# Designing a minibinder against a hydrogenase maturation protease

The target is a hydrogenase maturation protease from Gammaproteobacteria.

Target sequence: MAENLVIGIGDPLRGDDGVGVAVIDRLRRYPLPDVRLETHWGEGAGLMALWRGRQRVVLVDAMVSGTEPGTLRRFSPDALPSPGLFPYSTHRFGLAEALQLSAVLGELPADLLVVGIEGGCFDPGRALTPAVAEAVVTATDAILEWLSTAPRAVPRSASR

Starting minibinder: DDDEEEIEELVEEIAEEFKKASGVKVEPGKLVQDPKNPGYYIFTLMIYTDNGDPDEVTFKVKKR

Folding the sequences together gives this model.
């Protein structure tokens, strides 16, 4: 079983909602033998099932917060996303609520990175907007760095 | 009005999904329109774990 799970969330056929998938597509070009790469539509229960029992998880999704398109935000177990930040438009809850429920249940991955990328346009059939396309590169680099800094939870008092 | 009925139905569906995903007792709380952001609704779900005291998960949903 791969040590790391990276989930790119969204619909690649709906403009900037495809940013998480685009990050996964870019990551696939790197030699990442200890990394499982997944895409997911973003419904909350399905996401929880994917990360349950995993120690190291990265999540990438388009944000809707009203900031400038292409803006990156990082979230961790200490500061989970606000409700509604990652909307899911069907009869189900999305990423932000799934994270909170997992935290309440004590099922949140011990090492968690959430990368939110502000979307600008979600129209069907559109390519990523230029700012969001640039953010794919930035997000990928951040994820690669996070993956390479293995989270052995090195205690500072023990290491030197 | 029709939007409120749609949102109330969504609340019940989300509560059901929370129950299925968590395996614990879930009760919906109040549903209110966000006074600062027209078109958005805020509601809570009460999550009852083995610890006794419920936790609240807050949702902000958009009607369009």
């Amino acid at each position: 079983m791969a040590e790391n799970l990276v989930i790119g969330i969204g619909d690649p056929l709906r403009g900037d909602d495809g940013v998480g998938v685009a990050v996964i597509d870019r990551l696939r070009r790197y030699p990442l033998p200890d990394v499982r790469l997944e895409t997911h539509w973003g419904e909350g229960a399905g996401l929880m099932a994917l990360w349950r029992g995993r120690q190291r998880v990265v999540l990438v999704d388009a944000m809707v917060s009203g900031t400038e398109p292409g803006t990156l935000r990082r979230f961790s177990p200490d500061a989970l996303p606000s409700p509604g930040l990652f909307p899911y438009s069907t009869h189900r809850f999305g990423l932000a609520e799934a994270l909170q429920l997992s935290a309440v249940l004590g099922e949140l991955p011990a090492d968690l990175l959430v990368v939110g990328i502000e979307g600008g346009c979600f129209d069907p059939g559109r390519a990523l907007t230029p700012a969001v396309a640039e953010a794919v590169v930035t997000a990928t680099d951040a994820i690669l760095e996070w993956l390479s800094t293995a989270p052995r939870a090195v205690p500072r008092s023990a290491s030197r | 009005d029709d939007d409120e009925e749609e949102i109330e139905e969504l609340v019940e569906e989300i509560a059901e999904e929370f129950k299925k995903a968590s395996g614990v007792k879930v009760e919906p709380g109040k549903l209110v329109q966000d006074p600062k952001n027209p078109g958005y609704y805020i509601f809570t779900l009460m999550i009852y774990t083995d610890n006794g005291d419920p936790d609240e998960v807050t949702f902000k949903v958009k009607k369009r």

Every structure and binding effect described here is computed, not measured.

## Trial 1: Leucine in place of Lys62

The binder's Lys62, on its third strand, has no steady contact with the target. Can leucine make a difference there?

Predicted affinity increases, and Leu62 is carried forward. The leucine has no steady target contact either, so the contacts do not explain the gain.

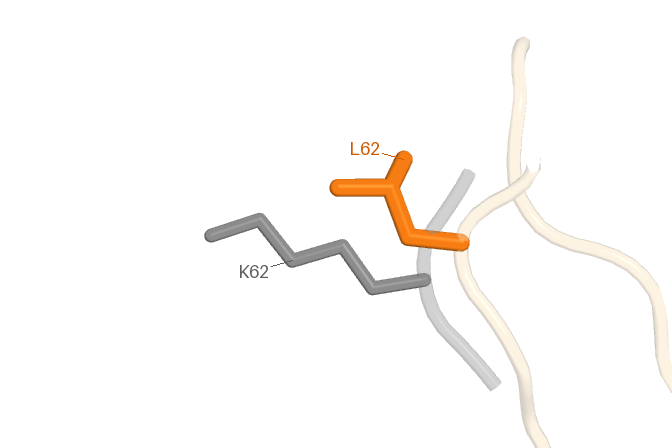
Leucine in place of Lys62, with the old side chain gray and the new one orange; target residues, blue in these close-ups, are too distant to appear. Dashes in these pictures mark polar contacts in a single prediction; only those that persist from model to model count as bonds in the text.

## Trial 2: Leucine in place of Glu17

Glu17, on the binder's first helix, forms a salt bridge with the target's Arg92 and rests against Phe93, but lies near the like-charged Glu43. How does leucine fare here?

Predicted binding is much weaker. The variant has no reliable placement on the target. Losing the attraction to Arg92 may cost more than relief from Glu43 repays.

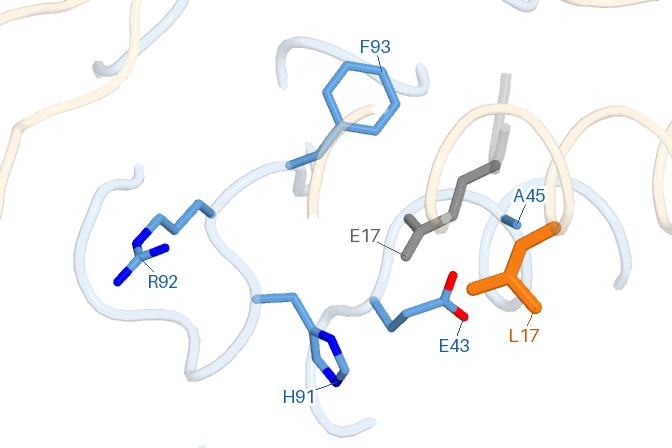
Leucine in place of Glu17, with the target's Glu43, Ala45, His91, Arg92 and Phe93.

## Trial 3: Lysine in place of Glu13

On the same helix, the binder's Glu13 only grazes the target's His91. What does reversing its charge with lysine do?

The modelled interaction gets far weaker, and no dependable binding arrangement emerges. A positive side chain may be unwelcome near the target's His91 and Arg92.

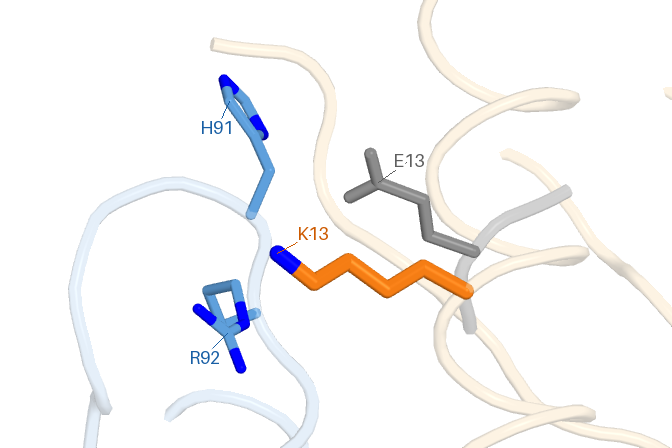
Lysine in place of Glu13, with the target's His91 and Arg92.

## Trial 4: Tyrosine in place of Asp55

Asp55, on the binder's third strand, lies against the target's Val104. Does tyrosine suit that hydrophobic neighbor?

The change is predicted to destabilize the complex. Where the variant sits is uncertain, leaving no contacts to explain the loss.

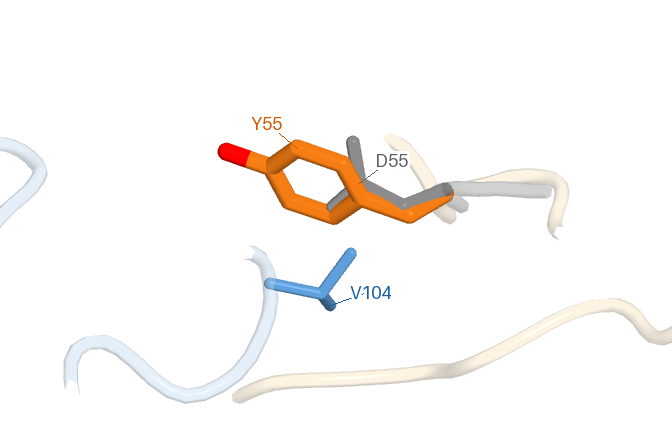
Tyrosine in place of Asp55, with the target's Val104.

## Trial 5: Aspartate in place of Ala21

The binder's helical Ala21 nestles against the target's Ala45 and Met48, and its backbone hydrogen-bonds to Arg52. What happens with aspartate here?

Predicted affinity decreases sharply. The binder's position becomes uncertain, plausibly because a charged group must shed water to enter this largely nonpolar spot.

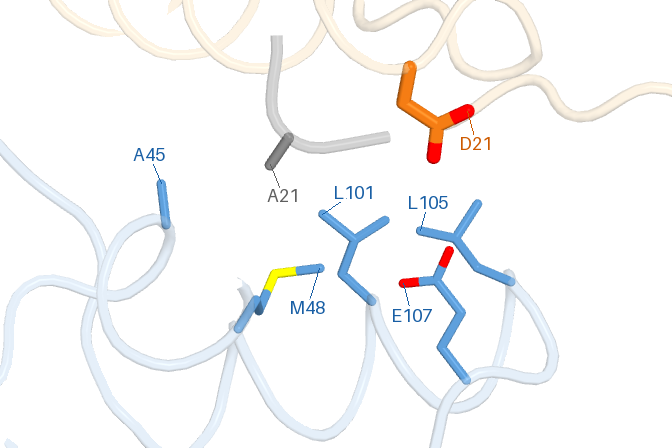
Aspartate in place of Ala21, overlaid on the earlier design's pose, with the target's Ala45, Met48, Leu101, Leu105 and Glu107.

## Trial 6: Valine in place of Phe18

Phe18, on the binder's first helix, presses against the target's Phe93 and Leu101. How does the smaller valine compare?

Predicted binding is much stronger, and Val18 joins Leu62 in the best design so far. Valine still touches both target residues. The binder's Val57 now reaches Leu101 and its Thr58 backbone hydrogen-bonds to the target's Gln100, although binder Leu10 leaves His91. Removing the bulky ring may let the third strand settle closer.

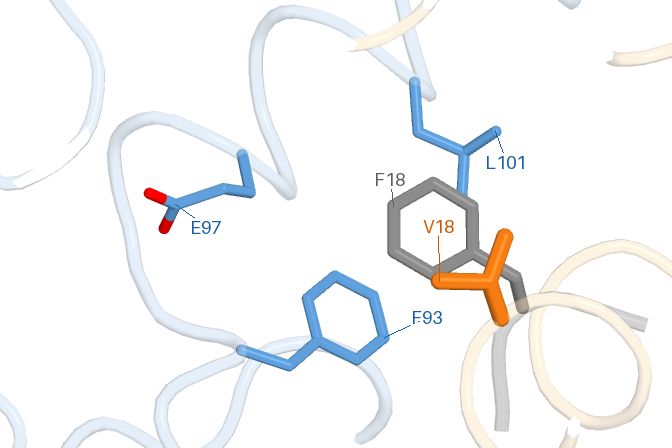
Valine in place of Phe18, with the target's Phe93, Glu97 and Leu101.

## Trial 7: Glutamine in place of Lys60

The binder's Lys60, on the third strand, leans on Pro83 in a target loop. Can neutral glutamine do the same job?

Predicted affinity decreases greatly. Glutamine merely brushes the target's Pro83, Gly84 and Glu97. Lysine's longer hydrocarbon stem probably covers the proline better, and its charge may suit the nearby Glu97.

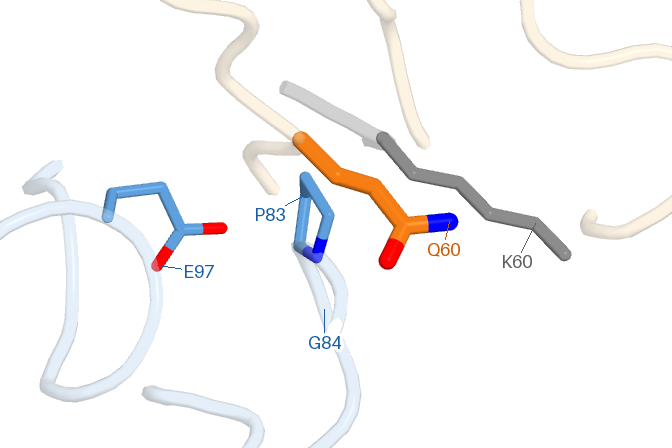
Glutamine in place of Lys60, with the target's Pro83, Gly84 and Glu97.

## Trial 8: Proline in place of Val57

Val57, also on the binder's third strand, sits against the target's Gln100 and Leu101. What does proline do in this setting?

It is predicted to destabilize the complex severely, and no trustworthy placement is found. Proline lacks a backbone amide hydrogen and restricts the chain's geometry, so it may distort the strand while giving up valine's fit.

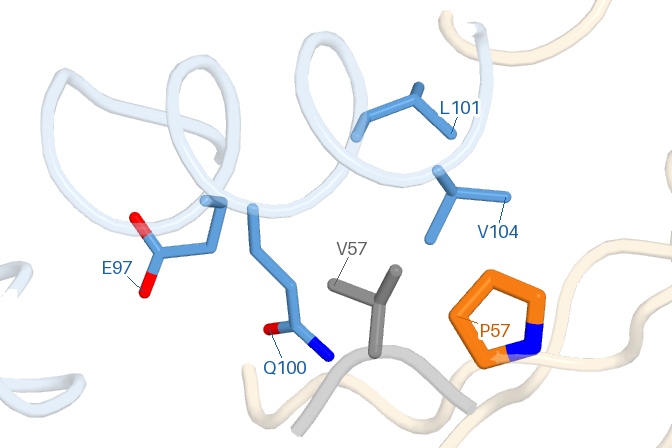
Proline in place of Val57, with the target's Glu97, Gln100, Leu101 and Val104.

## Trial 9: Glutamine in place of Glu17

In the best design so far, the binder's Glu17 remains close to the negative Glu43 of the target. What if glutamine keeps its shape but removes its charge?

The modelled interaction gets much weaker, with no clear binding arrangement. Both leucine and glutamine remove the negative charge, suggesting that it matters. Attraction to the target's Arg92 is a possible reason, though that salt bridge is not evident in the best design so far.

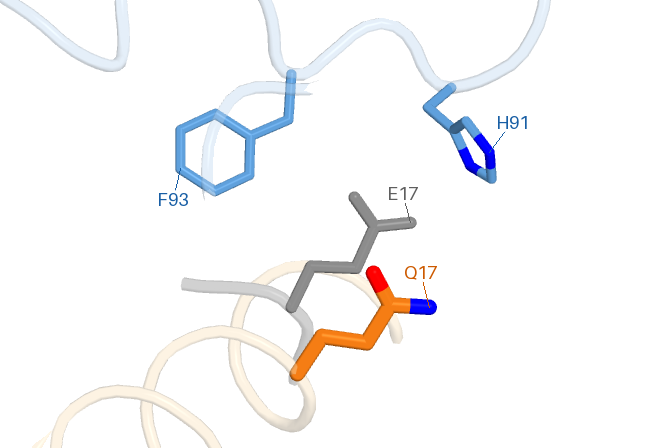
Glutamine in place of Glu17, overlaid on the earlier design's pose, with the target's His91 and Phe93.

## Trial 10: Glutamate in place of Val57

The binder's Val57 offers a nonpolar surface to the target's Gln100 and Leu101. How does charged glutamate fare against this pair?

Predicted binding is far weaker. Glutamate hydrogen-bonds to Gln100 and touches Val104, but the binder shifts. Its Asp3 and Glu6 gain salt bridges to the target's Arg92, while its Val18 loses Phe93 and Leu101. The new polar contacts apparently cannot replace the hydrophobic fit.

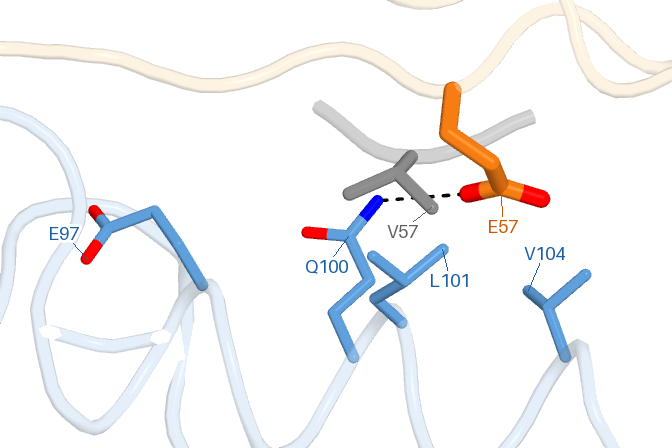
Glutamate in place of Val57, with the target's Glu97, Gln100, Leu101 and Val104.

## Trial 11: Isoleucine in place of Val24

Val24, in a binder loop, makes only glancing contact with the target's Leu105. What difference does isoleucine's extra carbon make?

Predicted affinity decreases steeply, and the binder cannot be placed with confidence. The light original contact does not explain so large an effect.

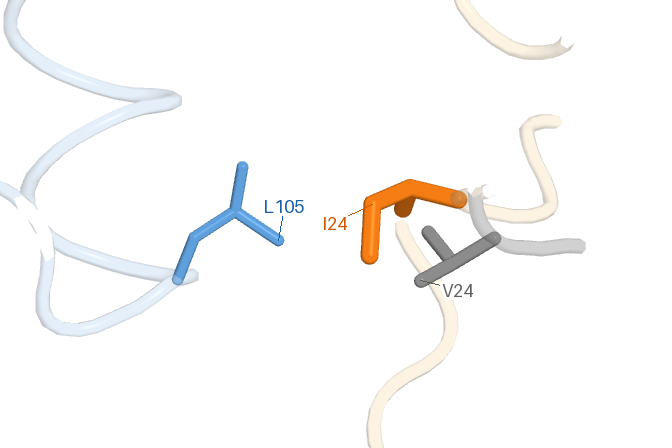
Isoleucine in place of Val24, overlaid on the earlier design's pose, with the target's Leu105.

## Trial 12: Alanine in place of Val18

The binder's Val18 fits against the target's Phe93 and Leu101. What follows from shrinking it further, to alanine?

Predicted binding is essentially unchanged, and valine stays. Alanine only skims those two residues, which suggests that avoiding bulk matters more here than close contact.

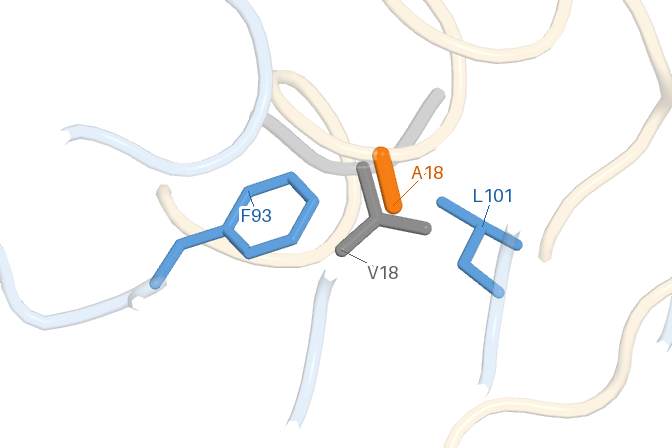
Alanine in place of Val18, with the target's Phe93 and Leu101.

## Trial 13: Aspartate in place of Ser22

Ser22, on the binder's first helix, tucks against the target's Leu101 and Leu105. How does aspartate compare with this small polar residue?

The change is predicted to destabilize the complex greatly. Aspartate holds no steady target contact, and the binder moves: its Asp3 pairs with the target's Arg92, while its Val18 leaves Phe93 and its Ala21 leaves Ala45. A larger, charged side chain probably fits poorly beside the leucines.

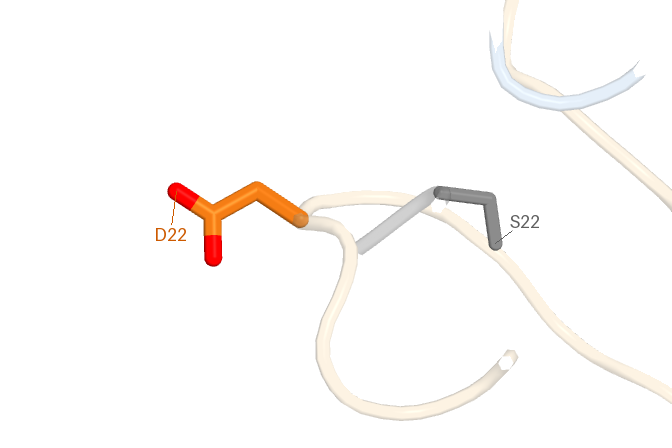
Aspartate in place of Ser22, with the earlier binder overlaid on the new pose and no target residue near enough to draw.

## Trial 14: Leucine in place of Ala21

The binder's Ala21 now touches the target's Ala45 and Phe93, with its backbone hydrogen-bonded to Arg52. What does the larger leucine do here?

Predicted affinity increases greatly, and Leu21 is kept alongside Val18 and Leu62. Leucine keeps the hydrogen bond and lies against the target's Ala45, Met48 and Arg52, probably filling nonpolar space that alanine leaves open and aspartate does not suit. The binder's Glu6 and Leu10 also engage the target's His91, although some contacts lapse, including binder Val18 with Phe93 and binder Thr58 with Gln100.

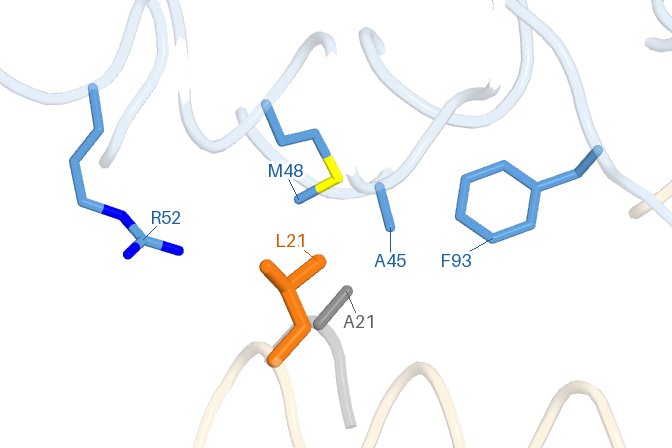
Leucine in place of Ala21, with the target's Ala45, Met48, Arg52 and Phe93.

## Trial 15: Phenylalanine in place of Asp55

The binder's Asp55 still rests on the target's Val104. How does phenylalanine, a ring without tyrosine's hydroxyl, fare?

The modelled interaction stays about the same, so aspartate remains. Phenylalanine also rests on Val104, apparently adding little. Tyrosine was tried in an earlier design, so its poorer result cannot be pinned on the hydroxyl alone.

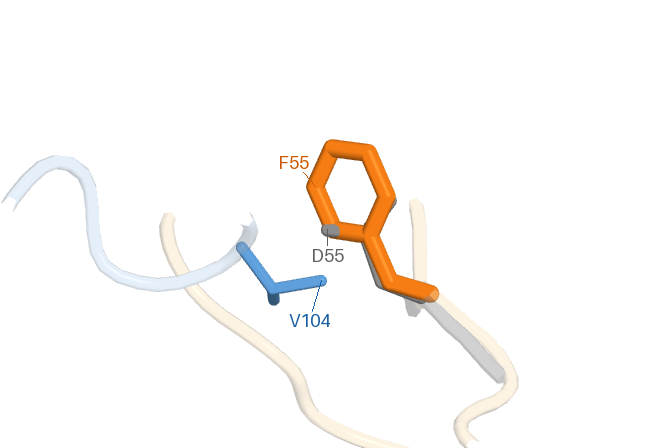
Phenylalanine in place of Asp55, with the target's Val104.

## Trial 16: Threonine in place of Ser22

The binder's Ser22 now sits against the target's Leu105. What does threonine's added methyl group do?

Predicted binding is much weaker. Threonine only grazes the target's Arg52, Leu105 and Glu107, and the binder's Glu6 and Leu10 lose hold of His91. Taken with aspartate, this suggests little room for anything larger than serine.

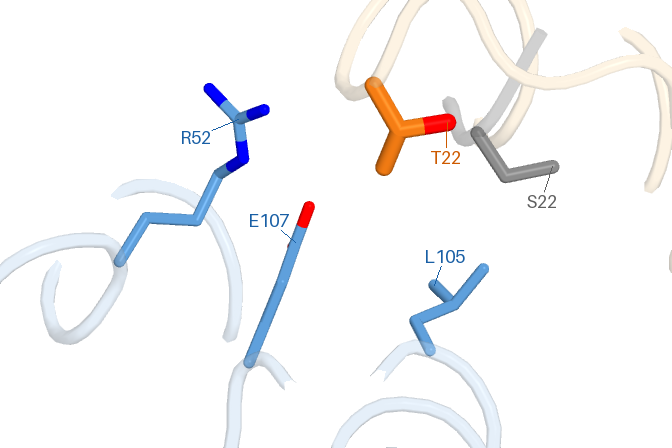
Threonine in place of Ser22, with the target's Arg52, Leu105 and Glu107.

## What this target wants from a binder

The best design overall comes from trial 14 and carries Val18, Leu21 and Leu62. Its predicted binding is far stronger than that of the starting design, and its interface is modelled with confidence.

Final sequence: DDDEEEIEELVEEIAEEVKKLSGVKVEPGKLVQDPKNPGYYIFTLMIYTDNGDPDEVTFKVLKR

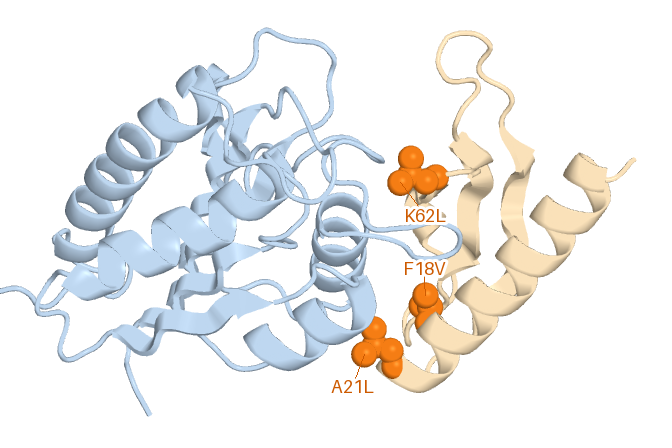
The final complex, with the target pale blue, the binder pale orange and the side chains that differ from the start as orange spheres.

The predictions favor a close, mostly nonpolar fit against the target's Phe93, Leu101, Val104 and Leu105. On the binder's helix, that means small valine or alanine at 18, serine at 22, and leucine at 21 to cover the target's Ala45 and Met48. The adjoining binder loop does better with valine than isoleucine at 24. The binder's Ile14, Ile47, Phe59 and Val61 also meet this surface, but are untested.

On the binder's third strand, the predictions favor valine at 57, lysine at 60 beside the target's Pro83, and leucine at 62, which in the final model reaches the target's Pro87, Ser89 and Thr90. They also favor keeping binder Glu13 and Glu17 near the target's His91 and Arg92, with Glu17 forming a salt bridge to the arginine.

The binder changes they disfavor are negative charge at 21, 22 or 57, proline at 57, a bulky ring at 18, even modest enlargement at 22, and loss of the charges at 13, 17 or 60. Neither aromatic residue tried at 55 offers a predicted gain.